Student: The target is an Actinomycetota CGNR zinc finger domain-containing protein, possibly just one domain of it: MLVQAFVNTLDVEDDADSLQRSSDLSAWLAAAGLGAADAALDAADLTAAVALRETLRAALRRHHDPADDVLTLNGPPLRLGFDGDGRPFVLGDGEGKGAGAGLARLLDIVVTAAAEGTWERLKVCPEQRCQWAFYDASRNRSGTWCSMAVCGSRVKMRAYRARQASTSA

The starting binder is a nanobody: EVQLVESGGGLVQAGGSLRLSCAASGSISRIIVMGWYRQAPGKQRVVVASILGGSYIYYSNSVKGRFTISRDNAKNTVYLQMNSLKPEDTAVYYCWLWEGLSEQYWGQGTQVTVSS

Here is the predicted structure of the unmutated complex.
Amino acid sequence: MLVQAFVNTLDVEDDADSLQRSSDLSAWLAAAGLGAADAALDAADLTAAVALRETLRAALRRHHDPADDVLTLNGPPLRLGFDGDGRPFVLGDGEGKGAGAGLARLLDIVVTAAAEGTWERLKVCPEQRCQWAFYDASRNRSGTWCSMAVCGSRVKMRAYRARQASTSA
Amino acid sequence: EVQLVESGGGLVQAGGSLRLSCAASGSISRIIVMGWYRQAPGKQRVVVASILGGSYIYYSNSVKGRFTISRDNAKNTVYLQMNSLKPEDTAVYYCWLWEGLSEQYWGQGTQVTVSS
Repeated sequence: MLVQAFVNTLDVEDDADSLQRSSDLSAWLAAAGLGAADAALDAADLTAAVALRETLRAALRRHHDPADDVLTLNGPPLRLGFDGDGRPFVLGDGEGKGAGAGLARLLDIVVTAAAEGTWERLKVCPEQRCQWAFYDASRNRSGTWCSMAVCGSRVKMRAYRARQASTSA
Repeated sequence: EVQLVESGGGLVQAGGSLRLSCAASGSISRIIVMGWYRQAPGKQRVVVASILGGSYIYYSNSVKGRFTISRDNAKNTVYLQMNSLKPEDTAVYYCWLWEGLSEQYWGQGTQVTVSS
């Protein structure tokens, strides 16, 4: 859920990115409980957050379109912590400055979801112009489109037109 | 253009309850965040509770367990139920909406005063 909201800060179809300035990132992290609203974030923080977001989008896309290569995120070091019950969790490097701690919490959510078997339910729409993140709550984990009425129809119509063009040629 | 109209503030005794409402009107496409901030006298505006991506809910530690944020999608309205109010909750409460590339929108603010 939170990872879905994070990925959807970019609307690919409208080319609308809510994370244009470091102050936008501060506001988003504060709304998510992952940082202070007045945190003085810089351009490197914004770059790291956008890189994480698009890496996650690409990883979710692999639920439909597998690839041979490993998808990696180049970023600050991460560490392992243990909470009061001894549960392991992901920590950012250092003193809680910048966006690192908040981004590490997002990664911890990803790792936890993978361990619990729910990561497979978070998907991005396979329509290239859309790529909106959605949660597939279906019994068989078979949901394909963020909206069949819009994105599913676009893909089906494109395939129909491609067959018609091949036939006419 | 989005307009936010807040209601439900007022004066209440400690331990009491209030329910804030914020109705959003205008052209609303995709919502990044809806929520509530508050500003106590002489302090900065801070987040109280928020809904991100339509379903993820965050509460600040100072209100968790006492306040409940909820949303009526049909009415484009967000609510804040405030129970077990304390004098420290005295502030101007602002509704907040963040929509796509559009500017962040703020309500006019509604005063909540909790007497001891």

What is the site like?

Tutor: It is largely helical, with a nonpolar patch around target W28, A31 and A32. Target M1, L2, W132 and a loop carrying D11, A16 and S18 also take part. Numbering is sequential along each chain, without an antibody scheme. All structures and binding effects here are model predictions, and experiments might show otherwise.

Student: Each round builds on the template, the best design so far. We begin with S to A at position 50 and Y to G at position 56, in CDR2. S50 hydrogen-bonds to the backbone of target A31, and Y56 rests on target M1 and L2. What happens?

Tutor: The modelled interface deteriorates sharply, with no reliable pose. Losing the hydroxyl, the ring or both could be responsible.

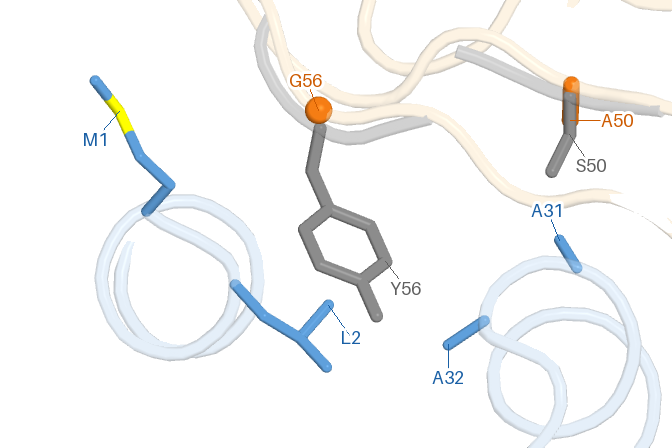
S50A and Y56G overlaid on the earlier pose near target M1, L2 and A31, with old side chains gray, new ones orange and target residues blue. Throughout, dashed lines are the polar contacts of just the one model drawn; some don't hold up in repeat predictions, and the text doesn't count them.

Student: What about S to Y at position 50, Y to D at position 56 and Y to R at position 58? Besides the contacts just described, Y58 lies against target A32 and G33.

Tutor: Again the modelled interface deteriorates severely, and the placement is uncertain. Charges probably suit this nonpolar surface poorly, and tyrosine may crowd position 50.

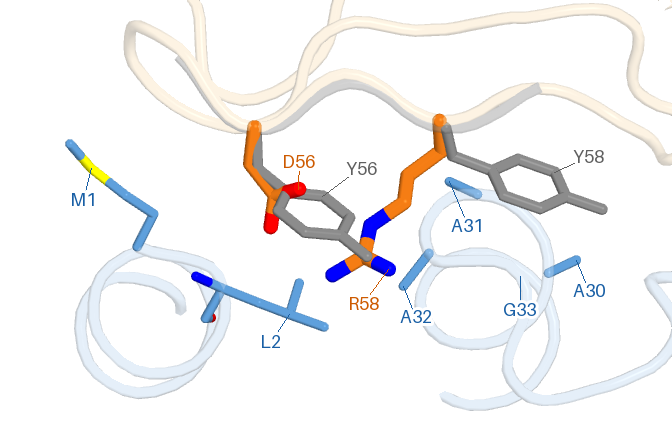
Y58R and Y56D overlaid on the earlier pose near target M1, L2, A32 and G33.

Student: Next come R to V at position 30, I to Q at position 32 and Y to Q at position 58. In CDR1, R30 forms a salt bridge with target D11 and touches W132, while I32 meets target T9. Y58 covers target A32 and G33.

Tutor: The modelled interface deteriorates greatly, leaving no dependable pose. Valine cannot form the salt bridge and glutamines make nonpolar contacts less well, but their shares are unknown.

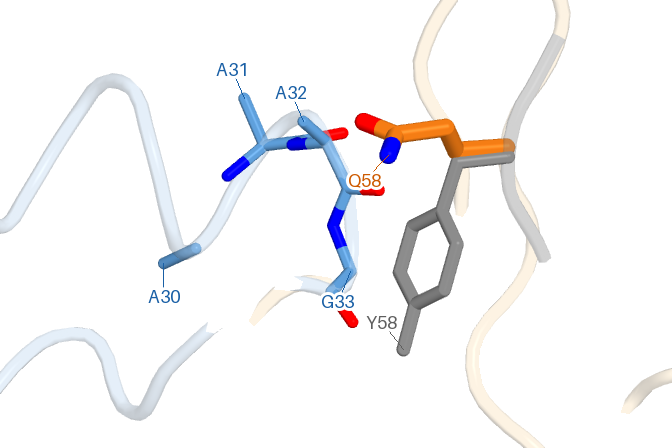
Y58Q overlaid on the earlier pose beside target A30 to G33.

Student: Suppose we take L to W at position 52, Y to W at position 56 and L to R at position 101. L52 sits on target W28, A31 and A32, Y56 on target M1 and L2, and L101, in CDR3, on target A16.

Tutor: The modelled interface plainly deteriorates. W52 adds target L2 and A5, while W56 trades target M1 for A32. R101 keeps target A16 but approaches the like charge of target R154. Binder S102 gains a contact, while R30, V33 and G100 lose some. Repulsion or a shift forced by the larger rings may explain it.

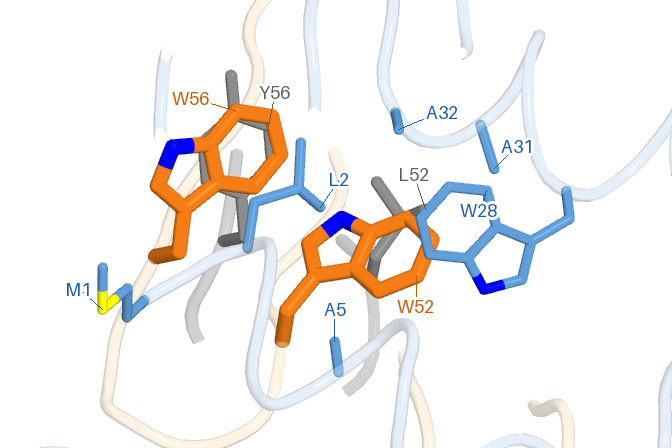
L52W and Y56W among target M1, L2, A5, W28, A31 and A32.

Student: And R to Y at position 30, Y to I at position 56 and W to F at position 98? R30 meets target D11 and W132, Y56 target M1 and L2, and W98 spans target S18, D24, A27 and W28.

Tutor: This round brings a large deterioration of the modelled interface, with no trustworthy pose. It removes a salt bridge and shrinks broad packing surfaces, any of which might matter.

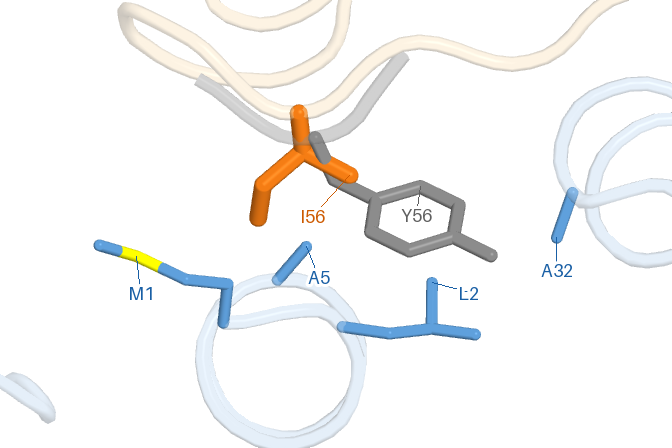
Y56I overlaid on the earlier pose near target M1, L2, A5 and A32.

Student: What does L to Y at position 101 do alone? The leucine touches target A16.

Tutor: The modelled interface improves, and this becomes the template. Y101 still meets target A16. Binder W96 gains target A27, and R30 loses its packing against target D11 but keeps the salt bridge. The ring may seat CDR3 better, though the contacts do not clearly explain the gain.

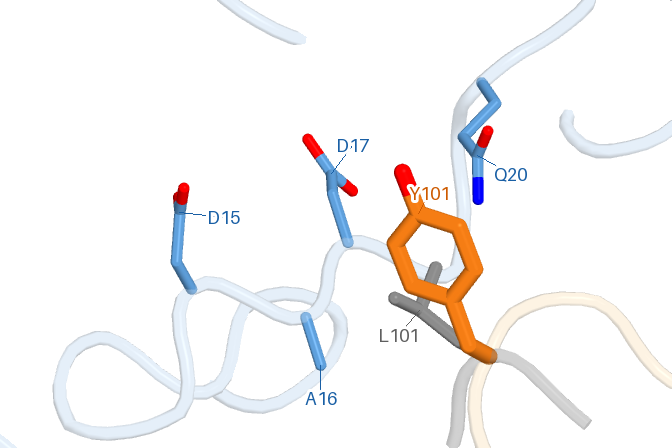
L101Y beside target D15, A16, D17 and Q20.

Student: Now consider L to W at position 52, G to V at position 53 and Y to L at position 58. L52 covers target W28, A31 and A32, G53 grazes target A5, and Y58 meets target A32 and G33.

Tutor: The modelled interface deteriorates drastically, and no pose is convincing. An earlier variant with W52 kept a pose, so I suspect the other substitutions or combined crowding.

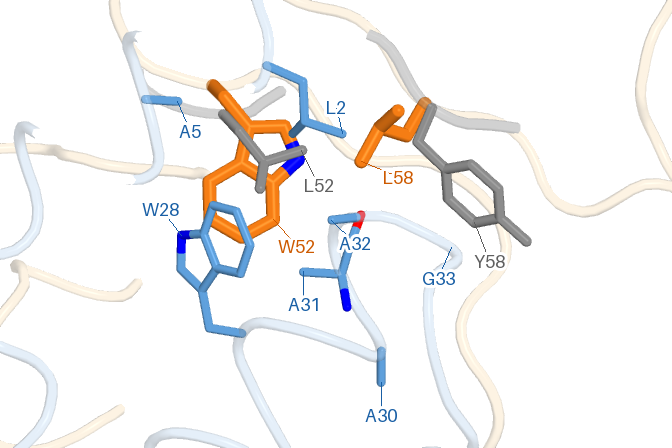
L52W and Y58L overlaid on the earlier pose near target W28 and A30 to G33.

Student: How about Y to S at position 56, Y to G at position 58 and Y to F at position 101? These tyrosines touch target M1 and L2, A32 and G33, and A16, respectively.

Tutor: The modelled interface deteriorates heavily. S56 hydrogen-bonds to the backbone of target M1 and L2, and F101 spreads over target T9, D11, A16, S18 and W132. But G58 only skims the target, and binder W96 loses target A27. The new contacts apparently cannot replace the CDR2 rings.

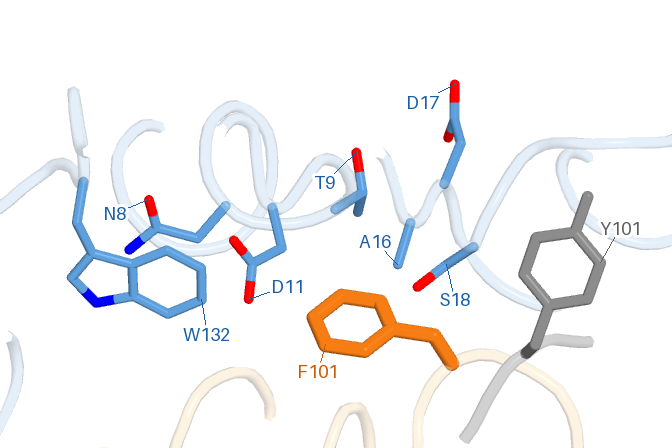
Y101F among target T9, D11, A16, S18 and W132.

Student: Then there are I to L at position 32, S to D at position 50 and G to D at position 100. In this template I32 brushes target S18 and W28, S50 bonds to the backbone of target A31, and G100 grazes target S18.

Tutor: With these, the modelled interface deteriorates sharply and the pose is unresolved. Aspartate normally cannot donate serine's hydrogen bond, and the target loop near position 100 is already acidic. Either could hurt.

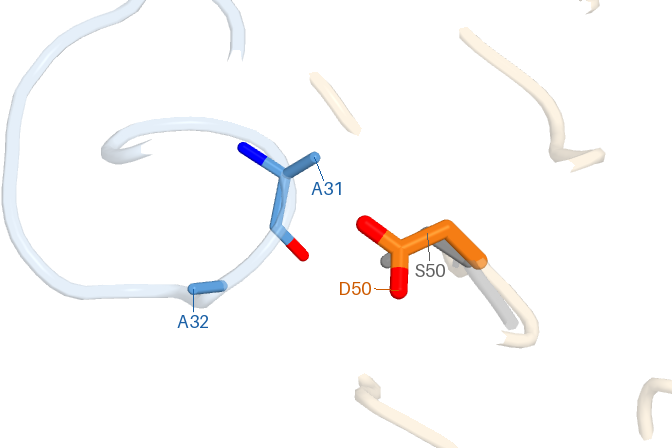
S50D overlaid on the earlier pose beside target A31 and A32.

Student: What about just G to P at position 53, where glycine scarcely reaches target A5?

Tutor: The modelled interface deteriorates greatly. P53 and L52 both press on target A5, and binder G54 and Y56 gain hydrogen bonds to the target backbone. However, Y56 loses target M1 and W96 loses target A27. CDR2 may need glycine's small size or backbone freedom to sit properly.

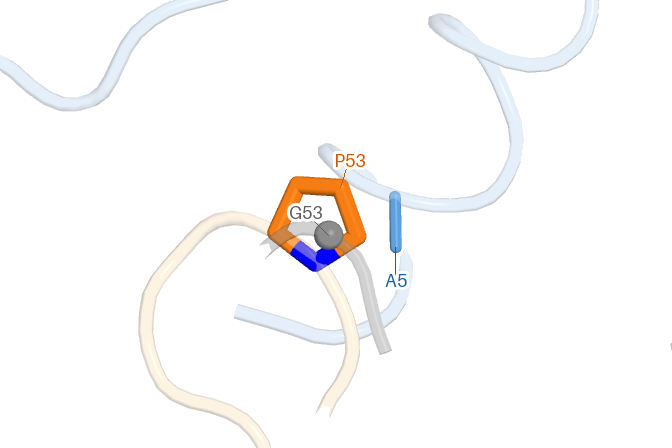
G53P next to target A5.

Student: And G to A at position 100, where glycine lightly touches target S18?

Tutor: The modelled interface is essentially unchanged, so the template stays. A100 makes a backbone hydrogen bond to target S18, while binder W96 loses target A27. These may roughly cancel.

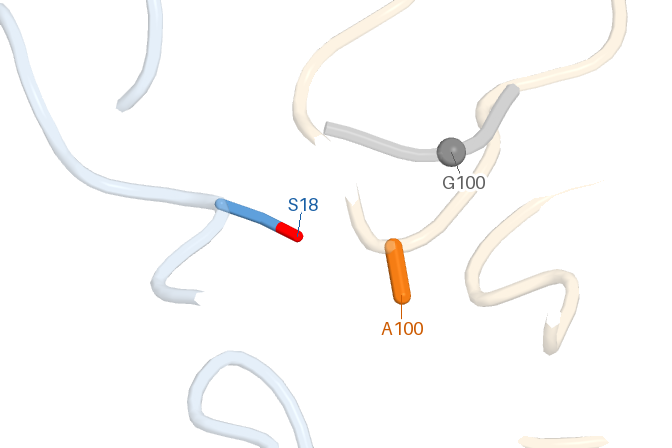
G100A next to target S18.

Student: Take R to F at position 30 with G to A at position 53. R30 pairs with target D11 and leans on W132, and G53 grazes target A5.

Tutor: Here the modelled interface clearly deteriorates. F30 keeps target W132 without the salt bridge, and A53 still hardly touches target A5. Binder L52 and Y101 add contacts, but apparently these do not offset the lost charge pair, the lost glycine or both.

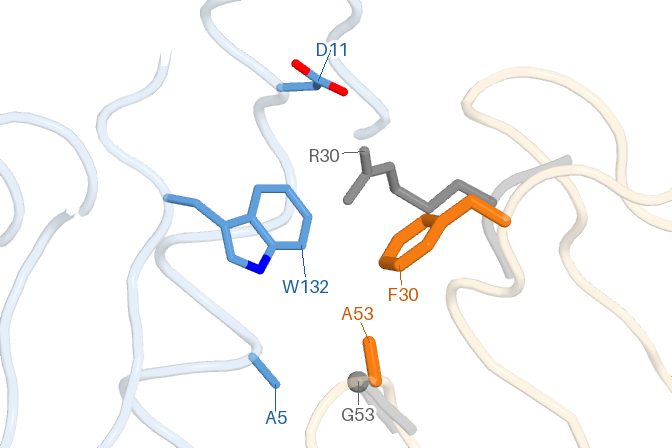
R30F and G53A with target A5, D11 and W132.

Student: What if the only substitution is Y to N at position 56, the residue against target M1 and L2?

Tutor: That alone makes the modelled interface deteriorate severely, with no reliable pose. A small polar amide presumably cannot cover those nonpolar side chains as the ring does.

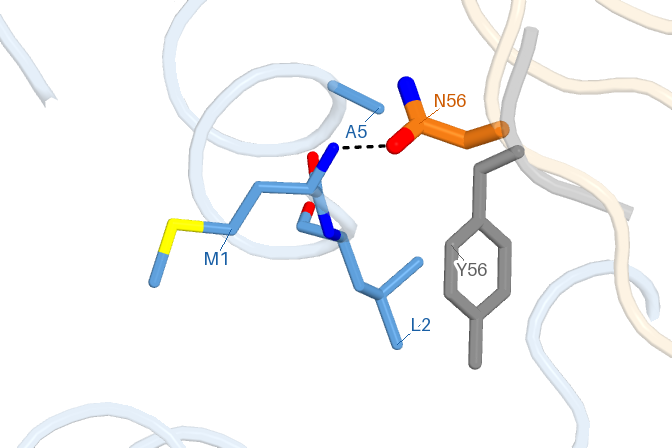
Y56N overlaid on the earlier pose near target M1, L2 and A5.

Student: Next are I to V at position 32 and Y to M at position 58. I32 skims target S18 and W28, and Y58 rests on target A32 and G33.

Tutor: The modelled interface improves, and both enter the template. V32 settles against target S18, while M58 covers target A31 as well as A32 and G33. Flexible methionine may follow that helix end more closely, though either substitution could supply the gain.

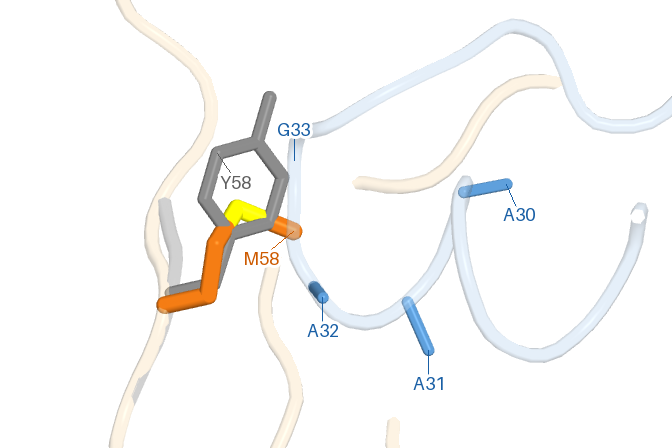
Y58M beside target A30 to G33.

Student: What of M to I at position 34, E to G at position 99 and G to M at position 100? None has a consistent target contact in the current template.

Tutor: Together they improve the modelled interface and are carried forward. M100 reaches target D11, A16 and W132, and its backbone hydrogen-bonds to that of target S18. G99 brushes target S18, I34 stays out of contact, and binder S102 gains target S18 and Q20. Methionine plausibly fills unused space, and removing glutamate may help near an acidic loop, but neither effect is isolated.

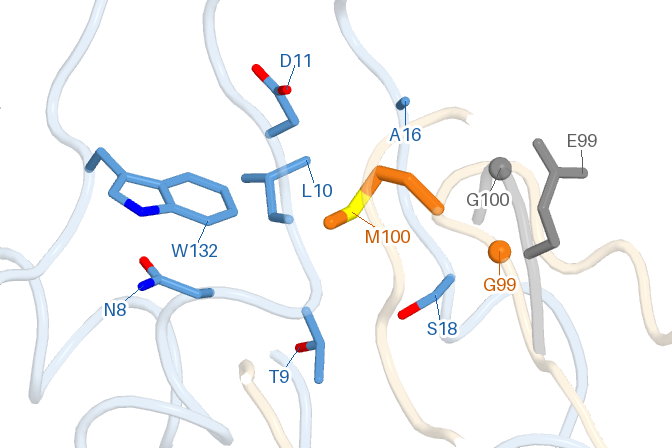
G100M and E99G near target D11, A16, S18 and W132.

Student: Consider G to Y at position 53 and Y to I at position 56. G53 just reaches target A5, and Y56 lies on target M1 and L2.

Tutor: A large deterioration of the modelled interface follows. Y53 contacts target A5, N8 and W132, but I56 swaps target M1 for A5, and binder M58 loses target A31 and G33. CDR2 seems to shift off the helix end.

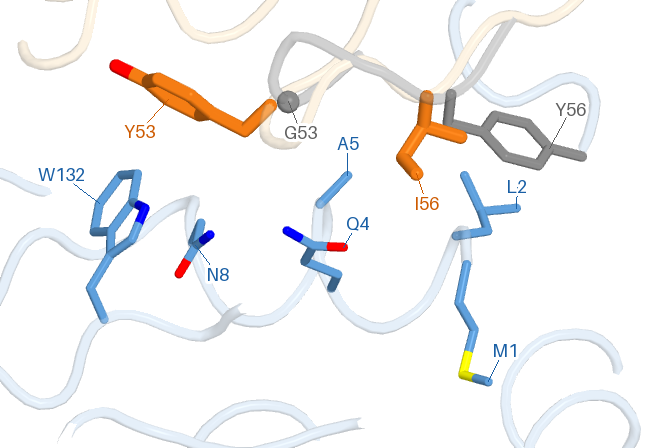
Y56I and G53Y among target M1, L2, A5, N8 and W132.

Student: And Y to L at position 56, M to T at position 58 and S to Q at position 102? Y56 covers target M1 and L2, and M58 target A31 to G33. S102 touches target S18 and Q20, hydrogen-bonding to the S18 backbone and D24.

Tutor: The modelled interface deteriorates greatly. L56 keeps the same partners, T58 bonds to the backbone of target A31 but leaves G33, and Q102 adds a bond to the backbone of target D17. Binder S50 and Y101 gain contacts, but W96 loses target A31, and M100 loses target A16 and its S18 bond. The added polar contacts probably cannot repay the lost packing.

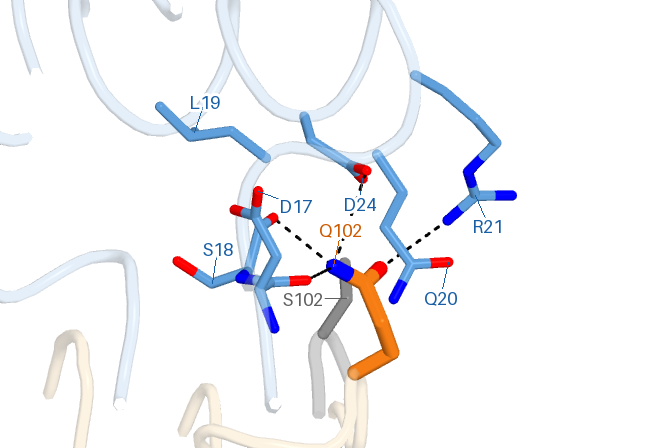
S102Q among target D17, S18, Q20 and D24.

Student: Which design is best overall?

Tutor: The one carrying V32, I34, M58, G99, M100 and Y101. Its modelled interface is confidently predicted and improves greatly on the start. Its sequence is: EVQLVESGGGLVQAGGSLRLSCAASGSISRIVVIGWYRQAPGKQRVVVASILGGSYIMYSNSVKGRFTISRDNAKNTVYLQMNSLKPEDTAVYYCWLWGMYSEQYWGQGTQVTVSS

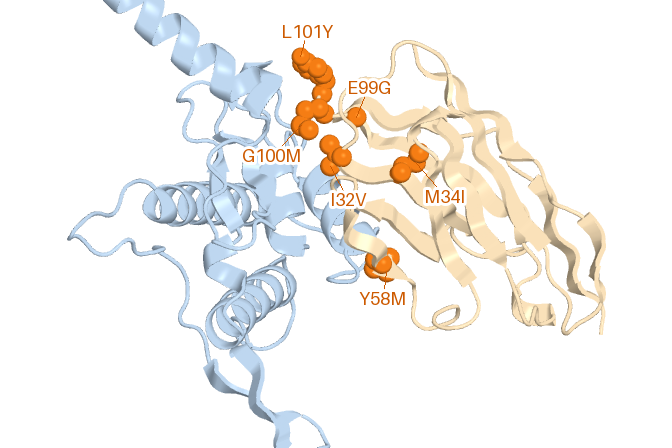
The final complex, with the target pale blue, the binder pale orange and side chains that differ from the start as orange spheres.

Student: So what does this target want from a binder?

Tutor: The predictions favor close nonpolar packing supported by well-placed polar contacts. In CDR2, that means Y56 over target M1 and L2, glycine at 53, and L52 and M58 around target A31 and A32, with S50 bonding to the backbone there. In CDR1, R30 supplies a positive charge for target D11, while V32 and V33 add compact packing.

In CDR3, W96 rests on target A31 and W98 spans the surface around target W28. They are joined by a long nonpolar M100 reaching target W132, an aromatic Y101 at target A16, and a small polar S102 bonding to target S18 and D24.

The clearest things to avoid are asparagine at 56 and proline at 53, each harmful alone in the predictions. Every other variant changing those positions also fares worse, as do those replacing R30 or S50 or adding charge at the interface, although several substitutions share the blame there. Extra contacts alone do not ensure a better modelled interface, especially when existing ones are displaced.